Designing a nanobody against a YtzH-like protein

An aspartate projects from a helix of the YtzH-like protein from Bacillaceae, with greasy methionine and leucine side chains on one side and glutamates on the other. The starting nanobody is modelled sitting across this patch. Every structure and binding effect described here is a computed prediction, not a measurement.

Target sequence: MQLNYRDQLMLLKDILSEHESECCGSVAEYEQLERLIRSLMANAEVNDQLKQSLETIYTYCQNGKNSSDITDFIASHKGQLTQWLEDINALS

Starting nanobody: QLQLVESGGGLVQAGGSLRLSCTASGSPAGMGWFRQGPGKEREFVAYINWKSGKTYYADSVKGRFTISRDNAKNTLYLQMNSLKSEDTAVYYCAAREPGEVGFSVWGKGTRVTVSS

Backbone model:
């Protein structure tokens, strides 16, 4: 079943919340997040301000996927994760 | 492999209440409810993160439906109050596996009919 963009945003928020609270992730998870974000970026119903935040989160995913220690990478981004979650909530 | 079994569907009068259950055979990362009404596309209803317990709801059900879980029974619930005829649908339990950014595991569905 294909998820609409609101369902995709809900999953993005849930995964980012897990990173913020648990600092656990994987390369496979980051790759799936990249695909989810590309889908949201291509969707005309997603507003431009939200797409700007998604662009930044996409870069976070690329950098995390390529980091030498994903747990430490996530931990160093806690403040940004909090801000991104607030932005998604305000703009969606 | 994670497997899901729904129960609790039935016929109920408008304004009534019903509770759906879904038992999982493994440890999901999150679980949710979707529904498909007559002639409509399947739509999201509610989701709960299995570890944190954080919940998310579709606007159409906020304030009327409550999603919850019982970790001891590995069971997902949907408490549906103030039911309306537009809530008539087949309700599907769905699960997100660890590391998955989507829902790959689905139940067979349970039918809810709200009579006016």
């Amino acid at each position: 079943m294909q998820l609409n963009y609101r369902d995709q945003l809900m999953l993005l928020k849930d995964i980012l919340s897990e990173h913020e609270s648990e600092c656990c992730g994987s390369v496979a998870e980051y790759e799936q997040l990249e695909r989810l974000i590309r889908s949201l970026m291509a969707n005309a119903e997603v507003n431009d301000q939200l797409k700007q935040s998604l662009e930044t989160i996409y870069t976070y995913c690329q950098n995390g996927k390529n980091s030498s220690d994903i747990t430490d990478f996530i931990a160093s981004h806690k403040g940004q994760l909090t801000q991104w979650l607030e932005d998604i909530n305000a703009l969606s | 492999q994670l497997q899901l079994v729904e129960s609790g569907g039935g016929l109920v009068q408008a304004g009534g209440s019903l509770r759906l259950s879904c038992t999982a055979s493994g440890s999901p990362a999150g679980m949710g409810w979707f529904r498909q009404g007559p002639g409509k596309e399947r739509e999201f209803v509610a989701y709960i993160n299995w570890k944190s317990g954080k919940t998310y709801y579709a606007d159409s059900v906020k304030g009327r439906f409550t999603i919850s879980r019982d970790n001891a029974k590995n069971t997902l619930y949907l408490q549906m109050n103030s039911l309306k005829s537009e809530d008539t649908a087949v309700y599907y339990c769905a699960a997100r596996e660890p590391g998955e950014v989507g829902f790959s595991v689905w139940g067979k569905g349970t039918r809810v009919t709200v009579s006016s």

Residues are numbered sequentially along each chain, not by an antibody scheme, and the aspartate is the target's Asp14. Each variant edits the binder, starting from the best design so far, called the baseline.

Q: The binder's Tyr47 lies against target Met10 and Asp14 and hydrogen-bonds to the aspartate. What happens when Y47F removes its hydroxyl?

A: The variant ranks far worse, and no reliable pose emerges. Since phenylalanine keeps the ring, the missing hydrogen bond is the likely cause.

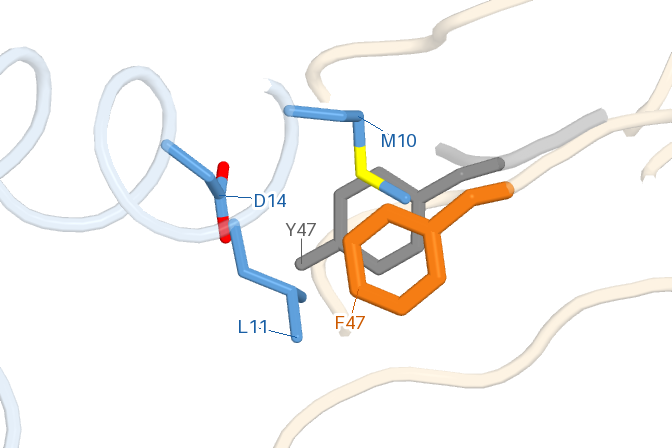
Y47F near target Met10, Leu11 and Asp14, with the old side chain gray, the new one orange and target residues blue. In every panel, a dashed line is a polar contact in that particular model; the text goes by what most predictions agree on, which may be fewer bonds.

Q: Can Y47R replace that tyrosine's bond to target Asp14 with a positive charge?

A: Computed binding goes down sharply, and the binder has no clear placement. A complementary charge apparently cannot substitute for a hydroxyl held in position by a rigid ring.

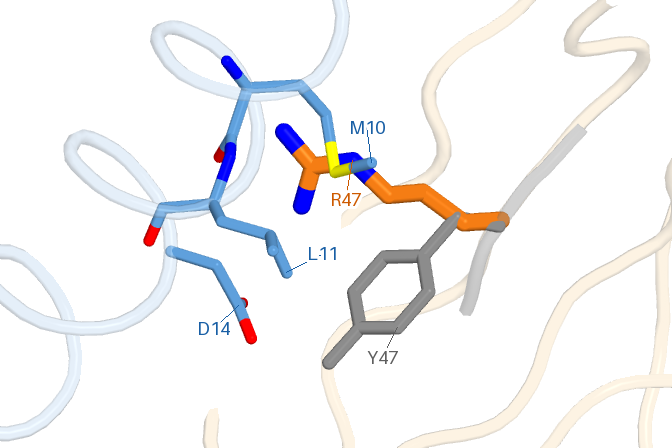
Y47R laid onto the baseline pose, beside target Met10, Leu11 and Asp14.

Q: The binder's Tyr56 also rests on target Met10 and Asp14. How does Y56K fare?

A: It is expected to be a much weaker binder. Its pose is uncertain, but a slender, charged lysine probably covers the methionine less well than a broad ring.

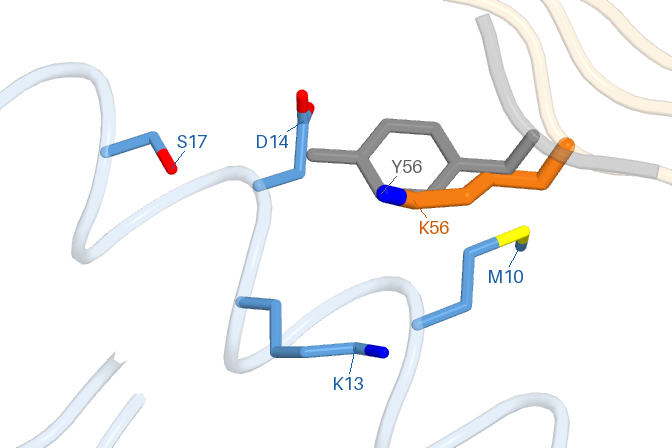
Y56K with target Met10, Lys13, Asp14 and Ser17.

Q: The binder's Glu100 only grazes target Ile15 and Gln32. Does shortening it with E100D matter?

A: Predicted affinity is lower. Asp100 makes a backbone hydrogen bond to target Gln32, and binder Tyr47 and Arg96 reach target Leu11, but Arg96 loses its salt bridge to target Glu18. That loss, along with some lost packing, may outweigh the gains.

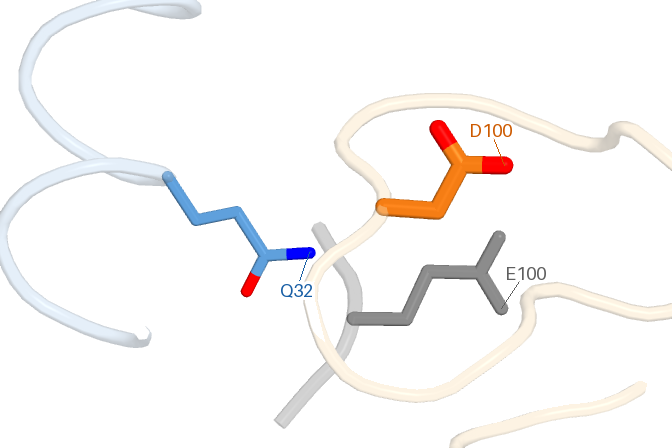
E100D beside target Gln32.

Q: The binder's Arg96 forms salt bridges with target Asp14 and Glu18. What does R96K, which keeps the charge, do?

A: The edit is computed to be strongly unfavorable, leaving no dependable pose. Arginine's wide, forked tip can span neighboring carboxylates, which lysine's compact amine probably cannot manage here.

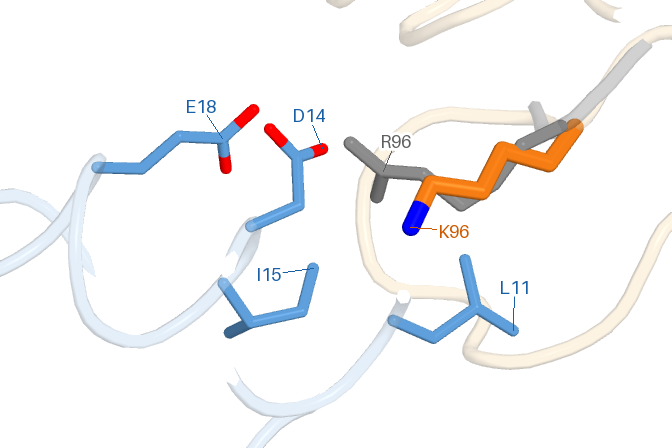
R96K laid onto the baseline pose, with target Leu11, Asp14, Ile15 and Glu18.

Q: Binder Lys54 hydrogen-bonds to target Ser17, while binder Gly102 brushes target Leu11. What comes of K54Y with G102D?

A: The pair ranks worse, and the complex cannot be modelled with confidence. A carboxylate beside leucine could be costly, but the edits cannot be judged separately.

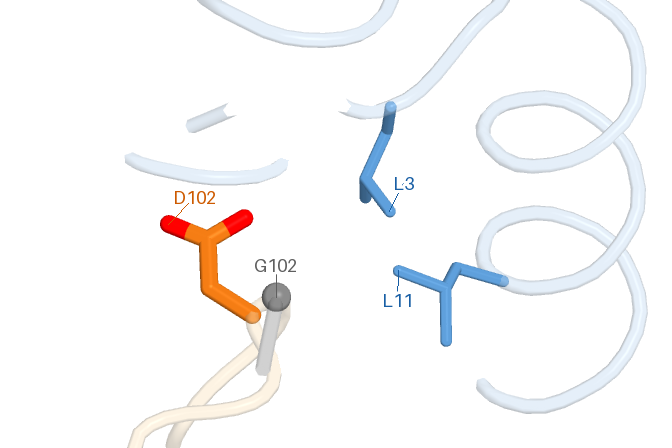
G102D near target Leu3 and Leu11.

Q: E100W puts a large aromatic group where binder Glu100 skims target Ile15 and Gln32. Which way does the prediction move?

A: Computed binding goes up, and E100W enters the baseline. The contacts do not explain why: Trp100 touches the same residues just as lightly, and binder Val101 loses its contact with target Leu36. Shedding a negative charge near an acidic surface may contribute.

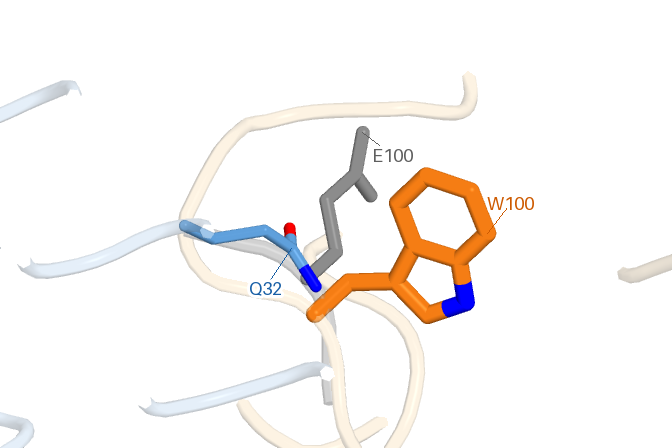
E100W beside target Gln32.

Q: The binder's Phe103 sits against target Leu3, Met10 and Leu11. What follows when F103L makes it smaller?

A: The variant is expected to be a stronger binder, so F103L is carried forward with E100W. Leu103 keeps the target leucines and gives up Met10, while binder Phe34 gains target Asp7 and binder Trp106 gains target Leu3. The smaller hydrophobe may let its neighbors settle closer.

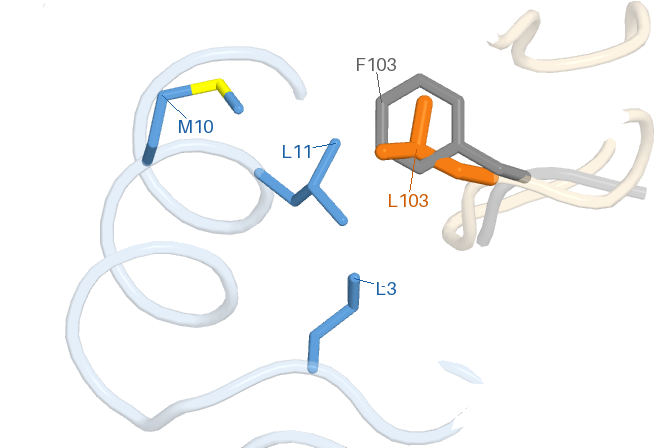
F103L with target Leu3, Met10 and Leu11.

Q: The binder's Gly99 makes a backbone hydrogen bond to target Gln32. What if G99E gives it a side chain?

A: Predicted affinity is far lower. Glu99 merely brushes target Ala28, and target Gln32 trades its bonds with binder positions 99 and 101 for bonds with Arg96 and Trp100. Binder Lys51 also loses its salt bridge to target Glu22. An added acid facing an acidic target plausibly displaces the loop.

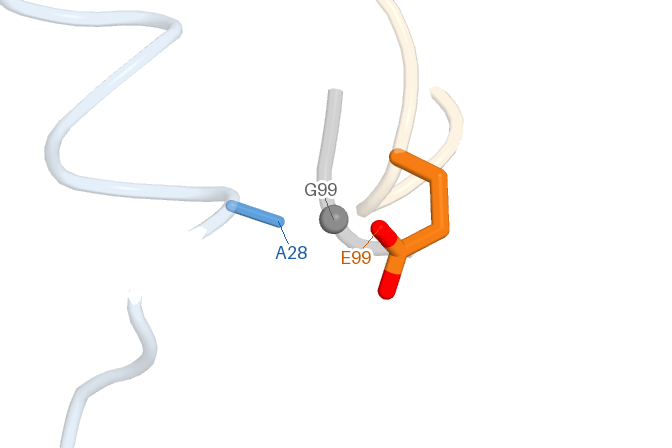
G99E near target Ala28, with the previous binder laid onto the new pose.

Q: Binder Tyr47 contacts target Met10 and Asp14, and binder Arg96 pairs with target Asp14 and Glu18 while leaning on Ile15. How do Y47L and R96Y perform together?

A: They rank far worse, with no trustworthy pose. Each edit removes a polar partner of target Asp14, so either or both could be responsible.

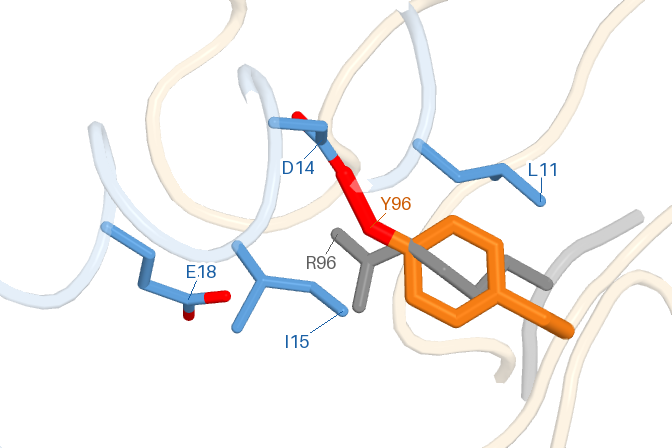
R96Y with target Leu11, Asp14, Ile15 and Glu18.

Q: In the baseline, binder Tyr56 covers target Met10, Lys13 and Asp14. What is the effect of Y56I?

A: It is computed to be unfavorable. Ile56 reaches only target Met10, and binder Phe34 slips off target Leu3. As with lysine here, the ring's breadth seems to be missed, even though this replacement is hydrophobic.

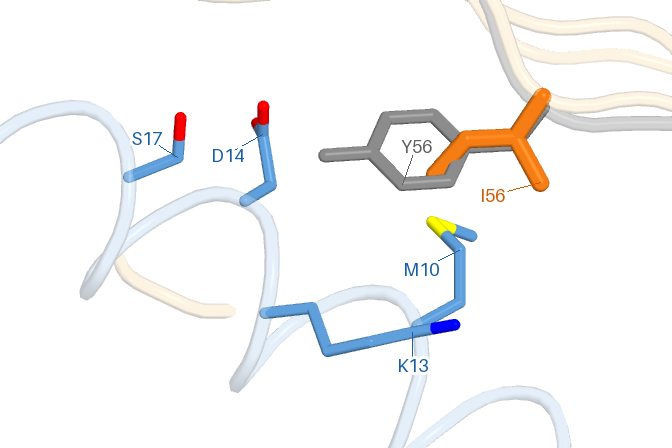
Y56I with target Met10, Lys13, Asp14 and Ser17.

Q: Binder Gly99 bonds through its backbone to target Gln32, and binder Gly102 lightly touches target Leu11 and Gln32. What happens when G99L and G102Y add bulk to both?

A: Predicted affinity is about the same, and the baseline stands. Leu99 keeps the backbone bond, suggesting that glutamate's trouble there is charge more than size. Tyr102 rests against target Leu36 and hydrogen-bonds to its backbone, but binder Phe34 loses target Asp7 and binder Trp106 loses target Leu3. The gains and losses may cancel.

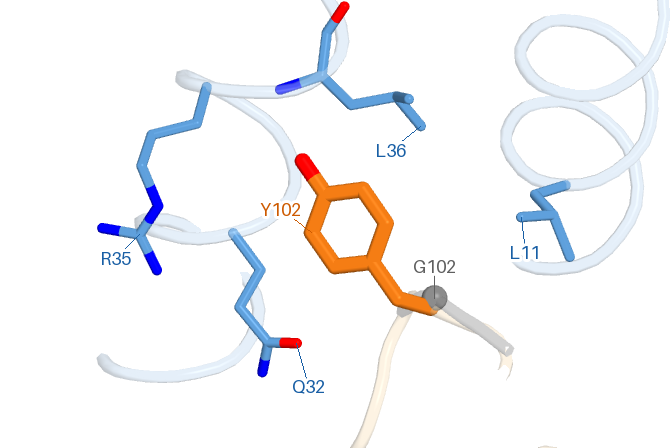
G102Y with target Leu11, Gln32, Arg35 and Leu36.

Q: Y47M puts a flexible hydrophobe where binder Tyr47 meets target Met10 and bonds to Asp14. How does it compare?

A: Computed binding goes down steeply, and the pose is unresolved. Phenylalanine, arginine and methionine all fall short here, which suggests that the position needs ring and hydroxyl together.

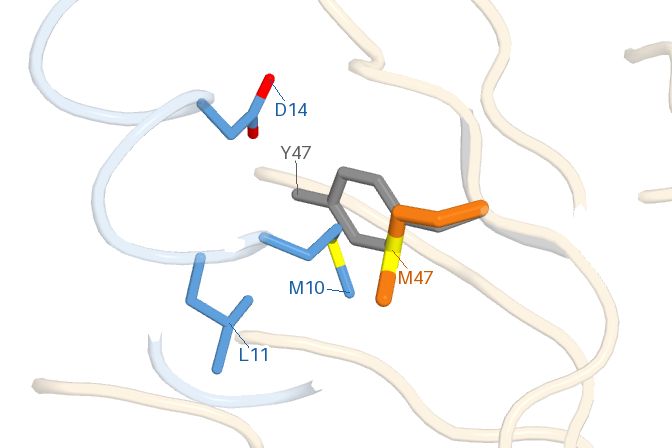
Y47M laid onto the baseline pose, near target Met10, Leu11 and Asp14.

Q: Binder Asn49 hydrogen-bonds to target Asp14 and Glu18, and the backbone of binder Gly99 to target Gln32. What do N49H and G99S bring?

A: This variant is expected to be a far weaker binder, and it finds no convincing placement. The bulkier histidine may disrupt the bonds around target Asp14, although a role for the serine cannot be excluded.

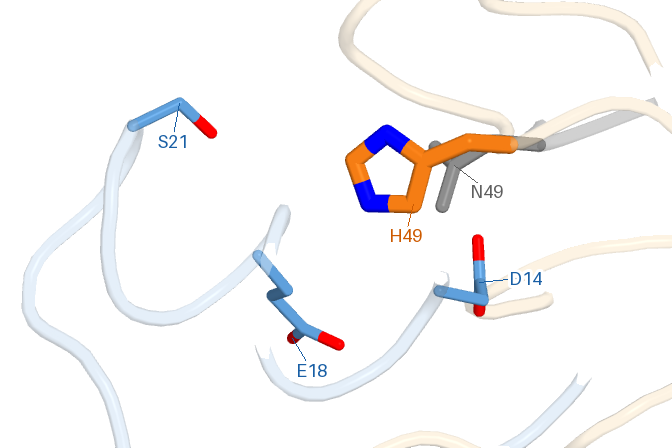
N49H with target Asp14, Glu18 and Ser21.

Q: The binder's Trp100 now lies against target Gln32. What does a proline do there, in W100P?

A: The variant ranks much worse. Pro100 makes a backbone hydrogen bond to target Arg35, but neighboring binder Val101 comes away from target Ile15, Gln32 and Leu33. Proline probably reshapes the loop, so being uncharged is not enough at position 100.

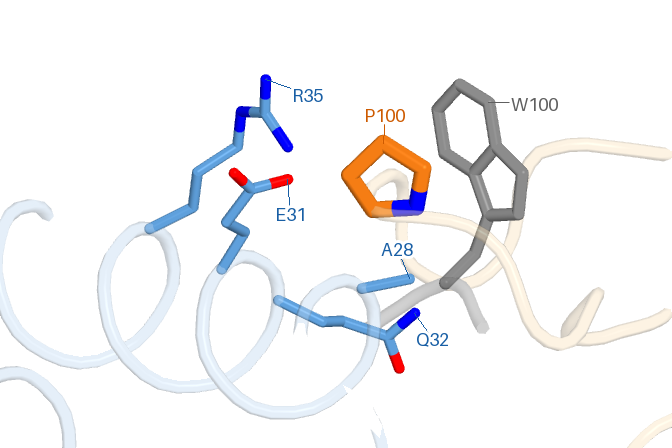
W100P near target Ala28, Glu31, Gln32 and Arg35, with the previous binder laid onto the new pose.

Q: Binder Tyr56 spans target Met10, Lys13 and Asp14, while binder Gly102 just reaches target Leu11 and Gln32. Where do Y56T and G102P lead?

A: Predicted affinity is lower. Thr56 retains only target Met10, and Pro102 meets target Gln32 and Leu36. Target Gln32 bonds to binder Arg96 and Glu97 in place of Gly99, and binder Asn49 loses its bond to target Glu18. Both the missing ring and the rearranged loop could contribute.

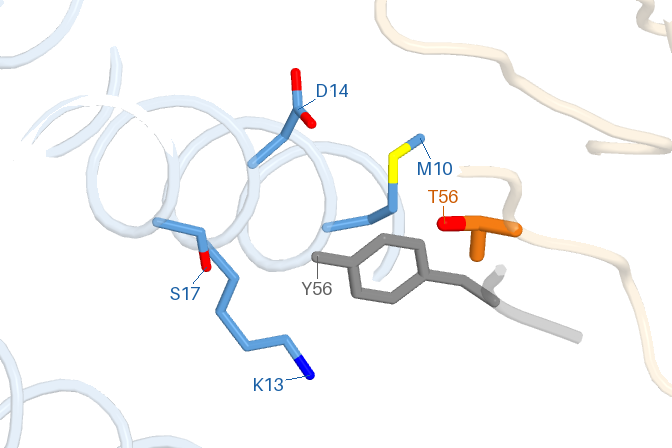
Y56T with target Met10, Lys13, Asp14 and Ser17.

Q: Binder Lys54 now only skims target Ser17, as binder Gly102 does target Leu11 and Gln32. What results from K54I with G102T?

A: The pair is computed to be favorable and joins the baseline. Ile54 stays in faint contact with target Ser17, Thr102 grazes target Leu3 and Leu11, and binder Tyr56 loses its contact with target Asp14. These changes offer no clear explanation, and neither edit can take the credit alone.

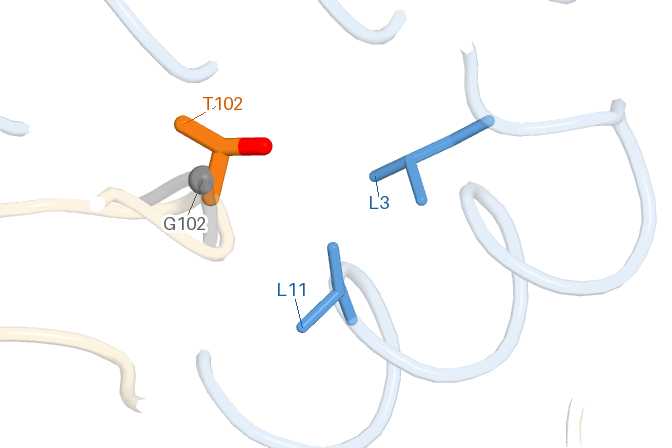
G102T near target Leu3 and Leu11.

The best design overall carries K54I, E100W, G102T and F103L. It ranks far better than the start, and its interface is predicted with confidence.

Final nanobody: QLQLVESGGGLVQAGGSLRLSCTASGSPAGMGWFRQGPGKEREFVAYINWKSGITYYADSVKGRFTISRDNAKNTLYLQMNSLKSEDTAVYYCAAREPGWVTLSVWGKGTRVTVSS

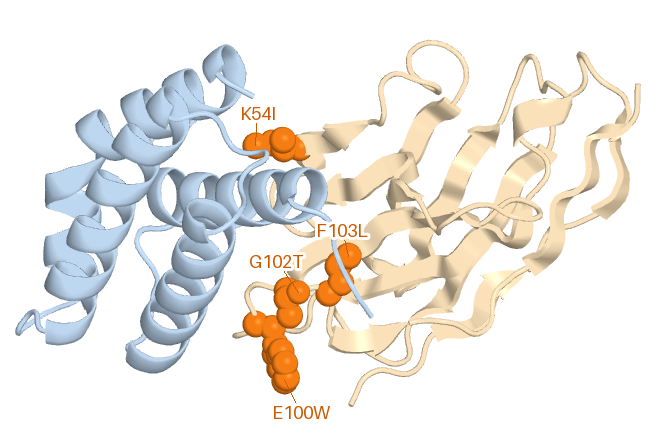
The final complex, with the target pale blue, the binder pale orange and side chains that differ from the start as orange spheres.

The predictions favor a binder that meets target Asp14 and Glu18 with precisely shaped polar groups: the hydroxyl of Tyr47, the forked charge of Arg96 and, less certainly, the amide of Asn49. Beside them, they favor the broad ring of binder Tyr56 over target Met10 and Lys13. Binder Lys51 pairs with target Glu22, and binder Phe34, Arg42, Phe44 and Trp106 cover the target's N-terminal stretch, though no edit tests these positions.

In the binder's long loop, the favored arrangement keeps the backbone at positions 99 and 101 bonded to target Gln32, with Val101 against target Ile15 and Leu33. Tryptophan is preferred to an acid at binder position 100, and leucine to phenylalanine at 103, next to target Leu11. Binder Ile54 and Thr102 are supported only as a pair. The predictions disfavor acids at 99 or 100, proline at 100, losing the ring at 56, and even conservative replacements of the binder's Tyr47 or Arg96.